Side-chain edits at the interface between a minibinder and a DUF3168 protein

The surface covered by the binder was the face of a β-sheet, with its adjoining loops, on a DUF3168 domain-containing protein from Bacillota. It presented methionine, valine and tyrosine side chains among polar and charged ones. All structures and outcomes described here were computed by prediction, and none was measured.

Target sequence: MIDINAEAEKSLGDVKCKAVFQYPKNFNNLPIISYYTVTECGGFYADNGESIQDGHIQIDIWAEIPKECSDLAAEVNEVMTKDSWVREMSMDVPENDKKIYHKTMRFQKYFTL

Starting sequence of the 64-residue minibinder: STLYERLEEAAERAAREKGYPSIKVYPLFYLRGRYRLQAIMFDKDDDPHPYEVNEDGKVYRLVR

The two are predicted to dock like this:
Amino acid sequence: MIDINAEAEKSLGDVKCKAVFQYPKNFNNLPIISYYTVTECGGFYADNGESIQDGHIQIDIWAEIPKECSDLAAEVNEVMTKDSWVREMSMDVPENDKKIYHKTMRFQKYFTL
Amino acid sequence: STLYERLEEAAERAAREKGYPSIKVYPLFYLRGRYRLQAIMFDKDDDPHPYEVNEDGKVYRLVR
């Protein structure tokens, strides 16, 4: 079984931003990125006993400046694509604090065991 | 009511039934041929629990 969160963390290692698991504890030091696996996993069985694991990851970005948020999203897209992740979606998420800009992204990758 | 409103209501109902005191609902999005809505449910310690609502109103935990 592949640790999808660990794989995403490795792919994000070159991004110039603090990355935390699942959700930030606070938003005092922006920008910040979070990552976590979402439960759209595929099957683990193959006809010959080999298996393929379907990994889905969500990455969220928070920043104080709209351009900073979009630039980080582009950087995330670049590093994830370089590691063979496929971007499934990207959207802006409104925040109650108008000085916080939030973008959510999802990526998918197949892993062989 | 709109699809967004129906799915938001489903998420809010699920949060109450599961005992989460608060929720943050993300915008409706389209993925893999279906509309979806993500909801982060916060427990009494403010710890986040991500869920997603599919197009037919069923609520699923995103993180195992």
């Amino acid at each position: 079984m592949i640790d999808i969160n660990a794989e995403a963390e490795k792919s994000l290692g070159d991004v110039k931003c603090k990355a935390v698991f699942q959700y930030p504890k606070n938003f005092n030091n922006l920008p910040i990125i979070s990552y976590y696996t979402v439960t759209e996993c595929g099957g683990f069985y193959a006809d010959n006993g080999e298996s393929i694991q379907d990994g889905h990851i969500q990455i969220d970005i928070w920043a104080e400046i709209p351009k900073e948020c979009s630039d980080l999203a582009a950087e995330v897209n670049e590093v994830m694509t370089k590691d063979s992740w496929v971007r499934e979606m990207s959207m802006d998420v409104p925040e109650n604090d108008k000085k916080i800009y939030h973008k959510t992204m999802r990526f998918q990758k197949y892993f062989t065991l | 009511s709109t699809l967004y409103e129906r799915l938001e209501e489903a998420a809010e109902r699920a949060a109450r039934e599961k005992g989460y005191p608060s929720i943050k609902v993300y915008p409706l999005f389209y993925l893999r041929g279906r509309y979806r809505l993500q909801a982060i449910m916060f427990d009494k310690d403010d710890d986040p629990h991500p869920y997603e609502v599919n197009e037919d109103g069923k609520v699923y935990r995103l993180v195992r």

The first candidate, V63G/R64Q, altered the binder's tail, where Val63 had rested on target Tyr36 and Arg64 on target Thr39. It outperformed the starting design in silico and became the parent, the design on which further edits were made. Gly63 formed a main-chain hydrogen bond with target Thr37, while Gln64 found no lasting partner. Glycine's flexibility may have let the tail approach the target strand, although the edits were not separated.

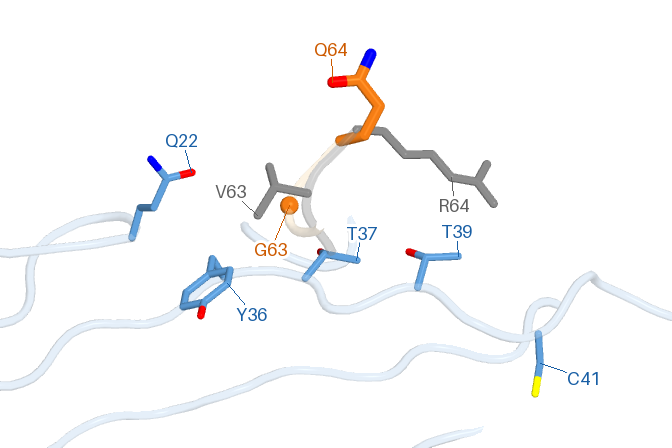
V63G/R64Q near target Tyr36, Thr37 and Thr39, with old side chains in gray, new ones in orange and target residues in blue. The close-ups each come from a single predicted structure, whose polar contacts are dashed; the description keeps to bonds found in a majority of the models.

In L28V/R32D/R36L/G63V, the old Arg32 had hydrogen-bonded to target His56 and paired with Glu88, and Gly63 had held target Thr37. Leu28 had only grazed target Met91, and Arg36 had no steady partner. This candidate underperformed the parent by a wide margin. Asp32 put a negative charge beside target Glu88 and Val63 lost the backbone bond, either of which could have been costly.

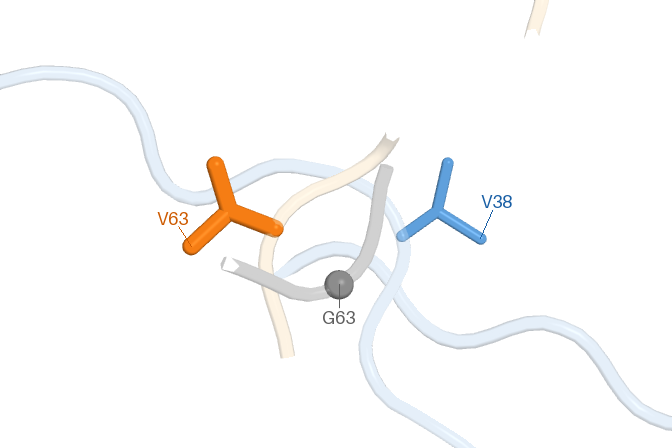
G63V beside target Val38, with the old binder superimposed on the new pose.

E8K/Q38N combined an edit at helical Glu8, away from the interface, with a shortening of Gln38, which had hydrogen-bonded to target Tyr36, Gln58 and Arg106. The candidate performed about level with the parent and was not kept. Asn38 bonded only to target Gln58, suggesting that the full glutamine network was dispensable.

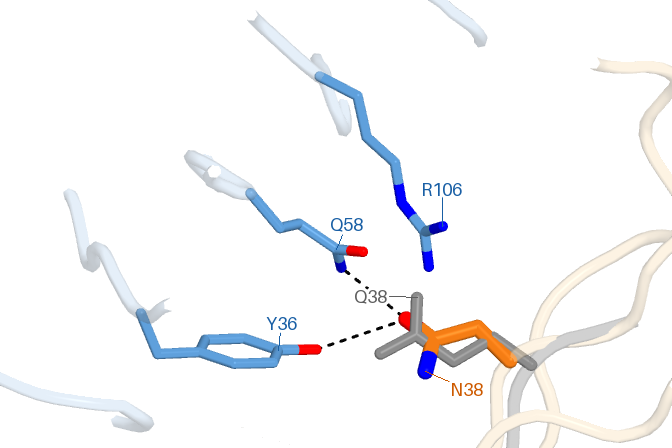
Q38N among target Tyr36, Gln58 and Arg106.

K24R/L28V/L31V/R36M replaced Lys24, salt-bridged to target Glu95, and Leu31, which lay against target Glu88, along with the scarcely engaged Leu28 and Arg36. It underperformed severely in silico. The binder could no longer be placed reliably, so no contacts were available to explain the loss.

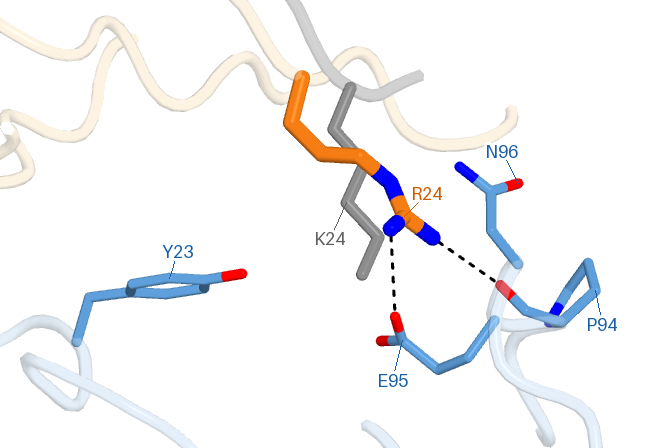
K24R near target Tyr23, Pro94 and Glu95.

P27T/R36K changed the unpartnered Arg36 and a loop proline that had nestled against target Met91, Val93 and Pro94. The parent far outperformed this candidate, whose position on the target was uncertain. Proline may have held the loop in shape over that nonpolar patch, but a cost from Lys36 could not be excluded.

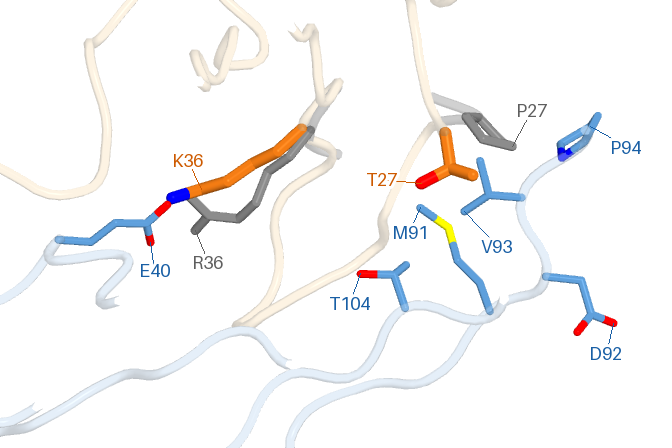
P27T/R36K superimposed on the earlier pose, near target Glu40, Met91, Val93 and Pro94.

L31Y/R36K joined the same lysine edit to an enlargement of Leu31, the neighbor of target Glu88. The candidate underperformed heavily. Tyr31 hydrogen-bonded to target Glu88 and touched Met89 and Arg106, and binder Tyr26 gained bonds to target Tyr23 and Glu95. However, binder Pro27 left target Met91 and Val93, and binder Arg32 released target His56. The new contacts seemed to come at the expense of more useful ones.

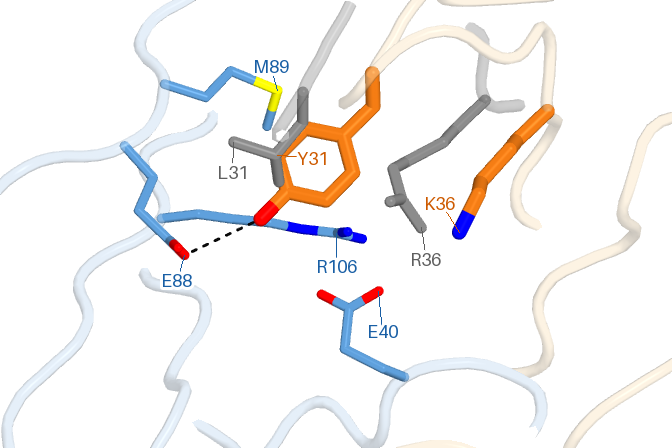
L31Y/R36K with target Glu40, Glu88, Met89 and Arg106.

Y26R/Q38N removed a ring that had lain against target Val93 and His102, and again shortened the hydrogen-bonding Gln38. It greatly underperformed the parent and yielded no dependable arrangement. Because Q38N had been tolerated earlier, suspicion fell on Arg26, a flexible charged side chain introduced at a partly nonpolar site.

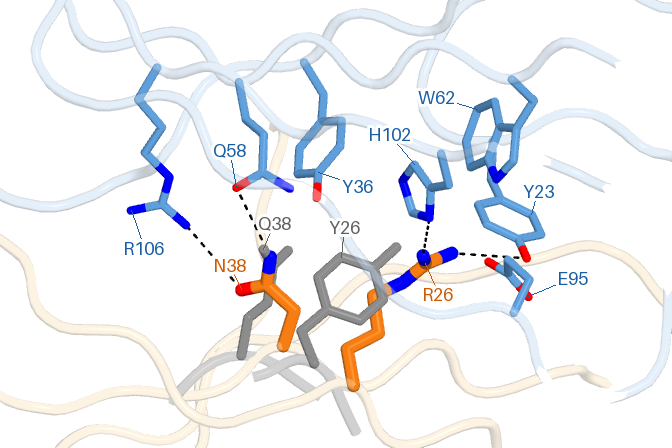
Y26R/Q38N near target Tyr23, Tyr36, Gln58, His102 and Arg106.

K24W/L62N exchanged the lysine paired with target Glu95 and the leucine covering target Val38. In silico it fell far below the parent, with no settled binding mode. Tryptophan cannot form a salt bridge and asparagine is a poor partner for valine, so both edits were plausible causes.

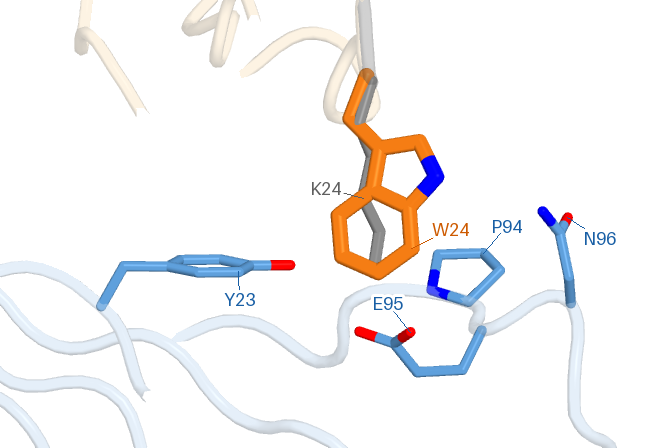
K24W superimposed on the earlier pose, near target Tyr23, Pro94 and Glu95.

L31F/R32N/R36E/M41L changed Leu31 and Arg32, both in contact with target Glu88, together with the unengaged Arg36 and Met41. The candidate underperformed by a large margin, and the binder shifted on the target. Phe31 met target Glu88, Met89 and Arg106, while binder Glu36 and Asp47 paired with target Arg106 and Lys25, respectively. Asn32 held nothing, and the gains apparently failed to offset the shift or the lost arginine contacts.

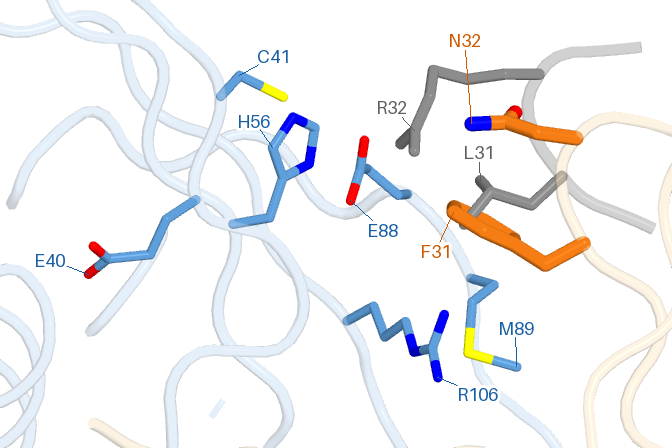
L31F/R32N with target His56, Glu88, Met89 and Arg106.

Q38L/P48L put leucine in place of Gln38, with its bonds to target Tyr36, Gln58 and Arg106, and of Pro48, which had touched target Tyr23 and bonded through its backbone to Gln22. The parent outperformed it greatly, and no trustworthy complex emerged. Unlike asparagine, leucine at position 38 could offer the polar target groups no hydrogen bond, a possible cause alongside the loss of proline.

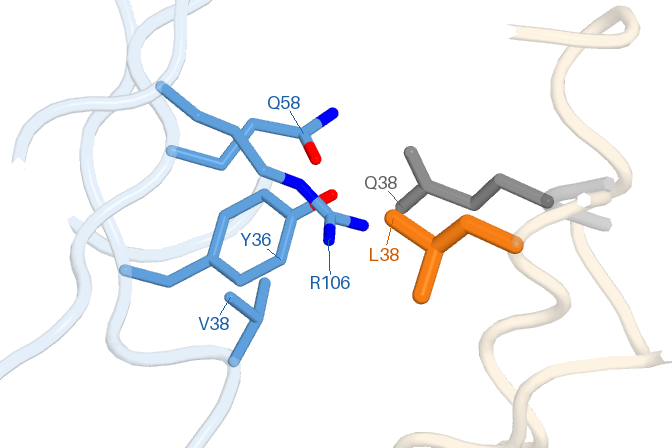
Q38L among target Tyr36, Val38, Gln58 and Arg106.

Y26F/E52G took the hydroxyl from Tyr26, which sat against target Val93 and His102, and the side chain from Glu52, which paired with target Arg106. This candidate underperformed sharply and could not be positioned with confidence. Glycine would both abolish the salt bridge and loosen a binder strand, although the hydroxyl might also have mattered.

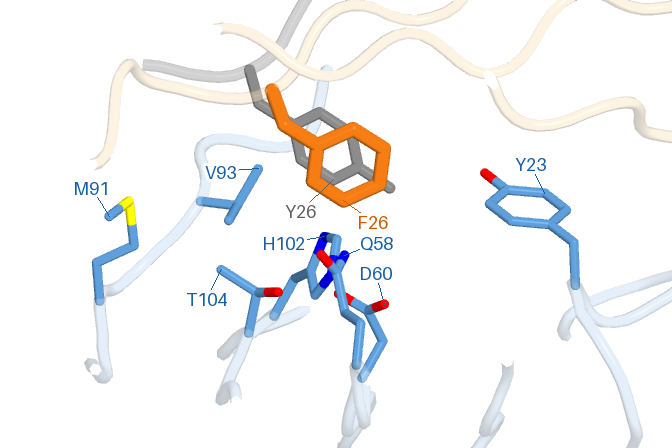
Y26F near target Asp60, Met91, Val93, His102 and Thr104.

L28F/L31F introduced rings at Leu28, which skimmed target Met91, and at Leu31, which leaned on target Glu88. The result was a large underperformance in silico, without a reliable docking geometry. Crowding was conceivable, but there were no contacts to confirm it.

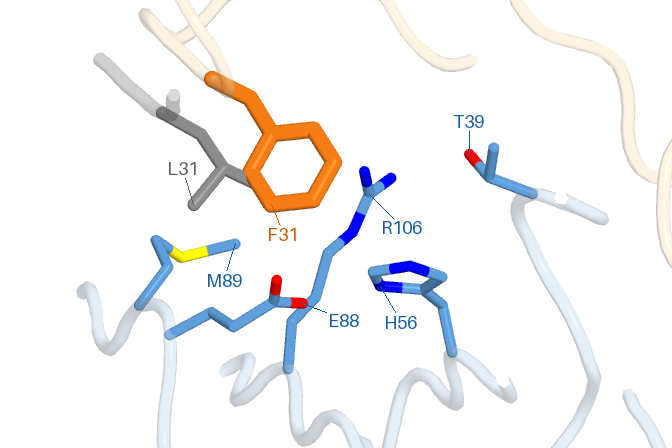
L31F near target His56, Glu88, Met89 and Arg106.

Y26W/L37M/Q38N/P48T changed Tyr26 at target Val93 and His102, Gln38 at target Tyr36, Gln58 and Arg106, and Pro48 at target Gln22 and Tyr23, as well as the noncontacting Leu37. It outperformed the parent, and all four edits were carried forward. Trp26 lay against target Met91, Val93, His102 and Thr104 and hydrogen-bonded to Asp60 and Thr104. Thr48 kept the backbone bond to target Gln22 and added a side-chain bond, Asn38 bonded to target Tyr36 and Arg106, and Met37 stayed out of contact. The indole, a broad ring with a hydrogen-bond donor, seemed well suited to its mixed polar and nonpolar site, though its contribution was not isolated.

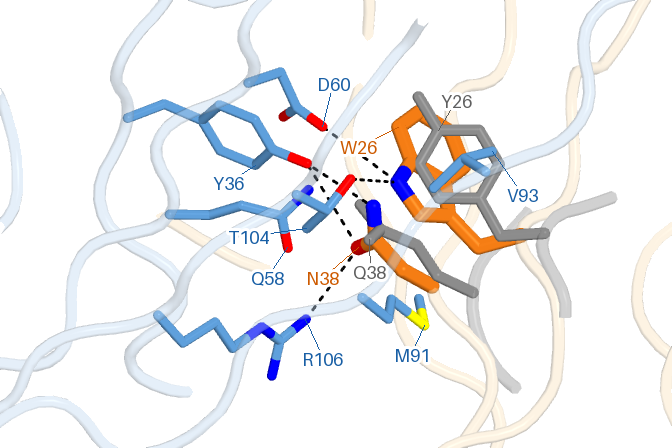
Y26W/Q38N with target Tyr36, Asp60, Met91, Val93, Thr104 and Arg106.

On this parent, K24W/F29E replaced Lys24, which touched target Tyr23 and paired with Glu95, and Phe29, which covered target Met89, Met91 and Arg106. The candidate underperformed drastically, leaving its placement unresolved. Losing the salt bridge and bringing a carboxylate toward the methionines were both likely liabilities.

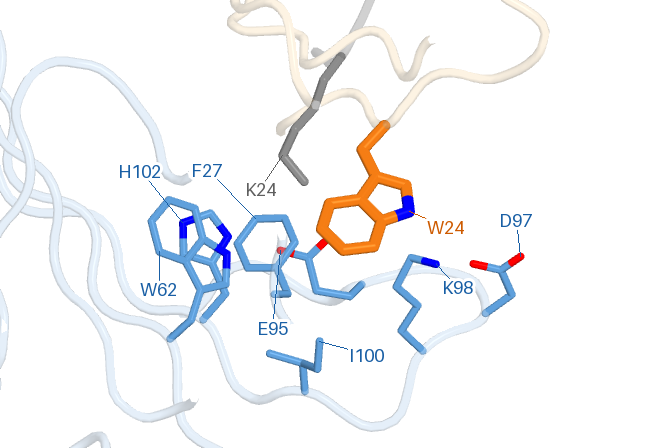
K24W with target Phe27, Trp62, Glu95 and His102.

W26Y/N38Q/H49Y/Q64R reverted Trp26, bonded to target Asp60 and Thr104, and Asn38, bonded to target Tyr36 and Arg106. It also changed His49 and Gln64, which merely brushed target Gln22 and Thr37. It underperformed the parent in silico. Tyr26 retained only target Val93 and His102, Gln38 bonded to target Tyr36 and Gln58, and Tyr49 and Arg64 remained marginal. Since the amides at position 38 had earlier seemed interchangeable, the result pointed toward the loss of tryptophan.

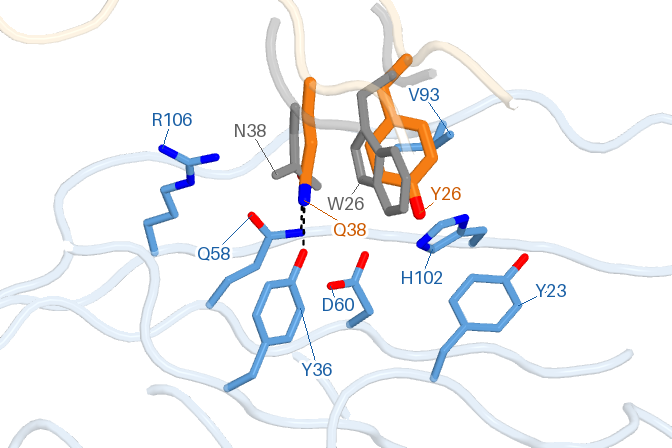
W26Y/N38Q near target Tyr36, Gln58, Asp60, Val93 and His102.

K24H/W26Q altered the lysine at target Glu95 and the tryptophan spanning target Met91, Val93, His102 and Thr104. The parent outperformed this candidate by far, and its predicted complex was unreliable. Mostly uncharged histidine would be a weak substitute in a salt bridge, and glutamine probably lacked the surface to replace an indole.

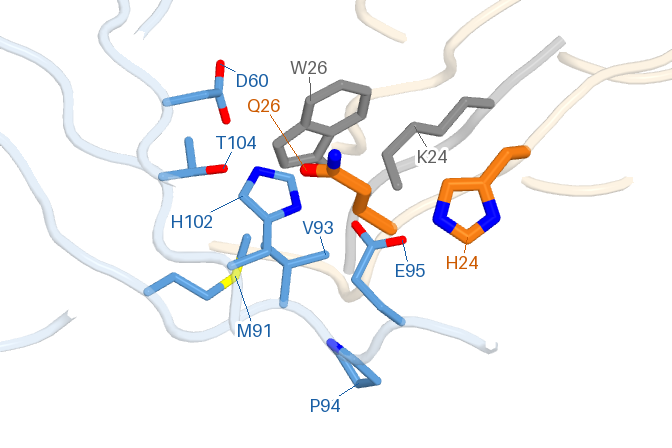
K24H/W26Q near target Asp60, Met91, Val93, Glu95 and His102.

Y4A/D47E changed helical Tyr4 and strand residue Asp47, neither of which had a persistent target contact. The candidate outperformed the parent in silico and replaced it. Glu47 formed a salt bridge with target Lys25, plausibly helped by its extra methylene, while Ala4 remained off the interface. Binder Trp26 also gained packing against target Tyr23 and Asp60, and binder Pro27 lost target Pro94. The new charge pair was the simplest explanation, but an indirect effect of Ala4 remained possible.

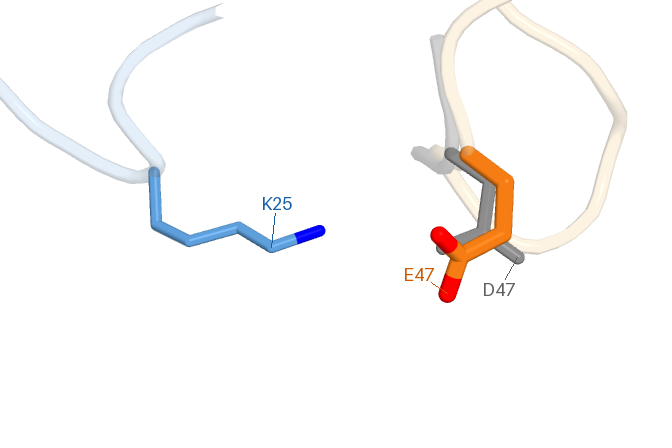
D47E beside target Lys25.

I40R/G63E replaced Ile40, which rested on target Tyr23 and Tyr36, and Gly63, whose backbone by then bonded to that of target Thr39. It underperformed by a wide margin. Arg40 still touched both tyrosines and hydrogen-bonded to target Tyr36, but binder Asn38 lost its bond to target Arg106, and Glu63 only grazed target Thr37. As with Val63 earlier, a side chain here coincided with loss of the backbone bond, although Arg40 may also have disturbed its neighbors.

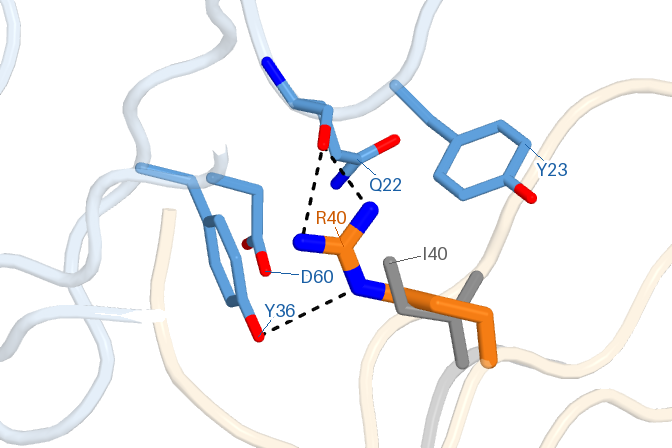
I40R among target Gln22, Tyr23, Tyr36 and Asp60.

The best design overall was the Y4A/D47E candidate, which carried Y4A/Y26W/L37M/Q38N/D47E/P48T/V63G/R64Q relative to the start. It far outperformed the starting design in silico, and its interface was predicted with confidence.

Final sequence: STLAERLEEAAERAAREKGYPSIKVWPLFYLRGRYRMNAIMFDKDDETHPYEVNEDGKVYRLGQ

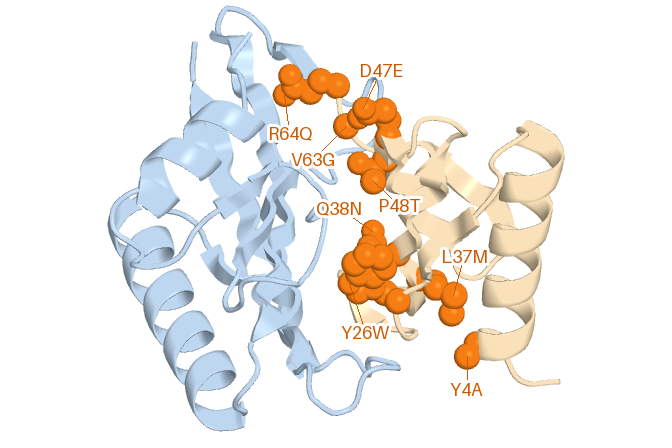
The final complex, with the target in pale blue, the binder in pale orange and side chains that differ from the start as orange spheres.

Taken together, the predictions favored a large aromatic side chain with a hydrogen-bond donor at binder position 26, where tryptophan covered target Met91, Val93 and His102 and reached Asp60 and Thr104. Binder Pro27 and Phe29 extended this nonpolar cover, Ile40 and Phe42 met target Tyr23, and Leu62 met target Val38. The favored polar contacts were an amide at position 38 facing target Tyr36 and Arg106, threonine at 48 for target Gln22, and glycine at 63 for backbone pairing. Complementary charges completed the modelled interface, with binder Lys24, Arg32, Glu47 and Glu52 opposite target Glu95, Glu88, Lys25 and Arg106, respectively.

The predictions disfavored candidates that removed those charge pairs, placed acids at positions 29 or 32, put flexible polar residues at 26, made 38 nonpolar or restored a side chain at 63. Every candidate that replaced Lys24, Leu31 or even the little-engaged Arg36 also underperformed. Because edits always came in groups, these preferences remained inferences, but added contacts were repeatedly insufficient when established ones were lost.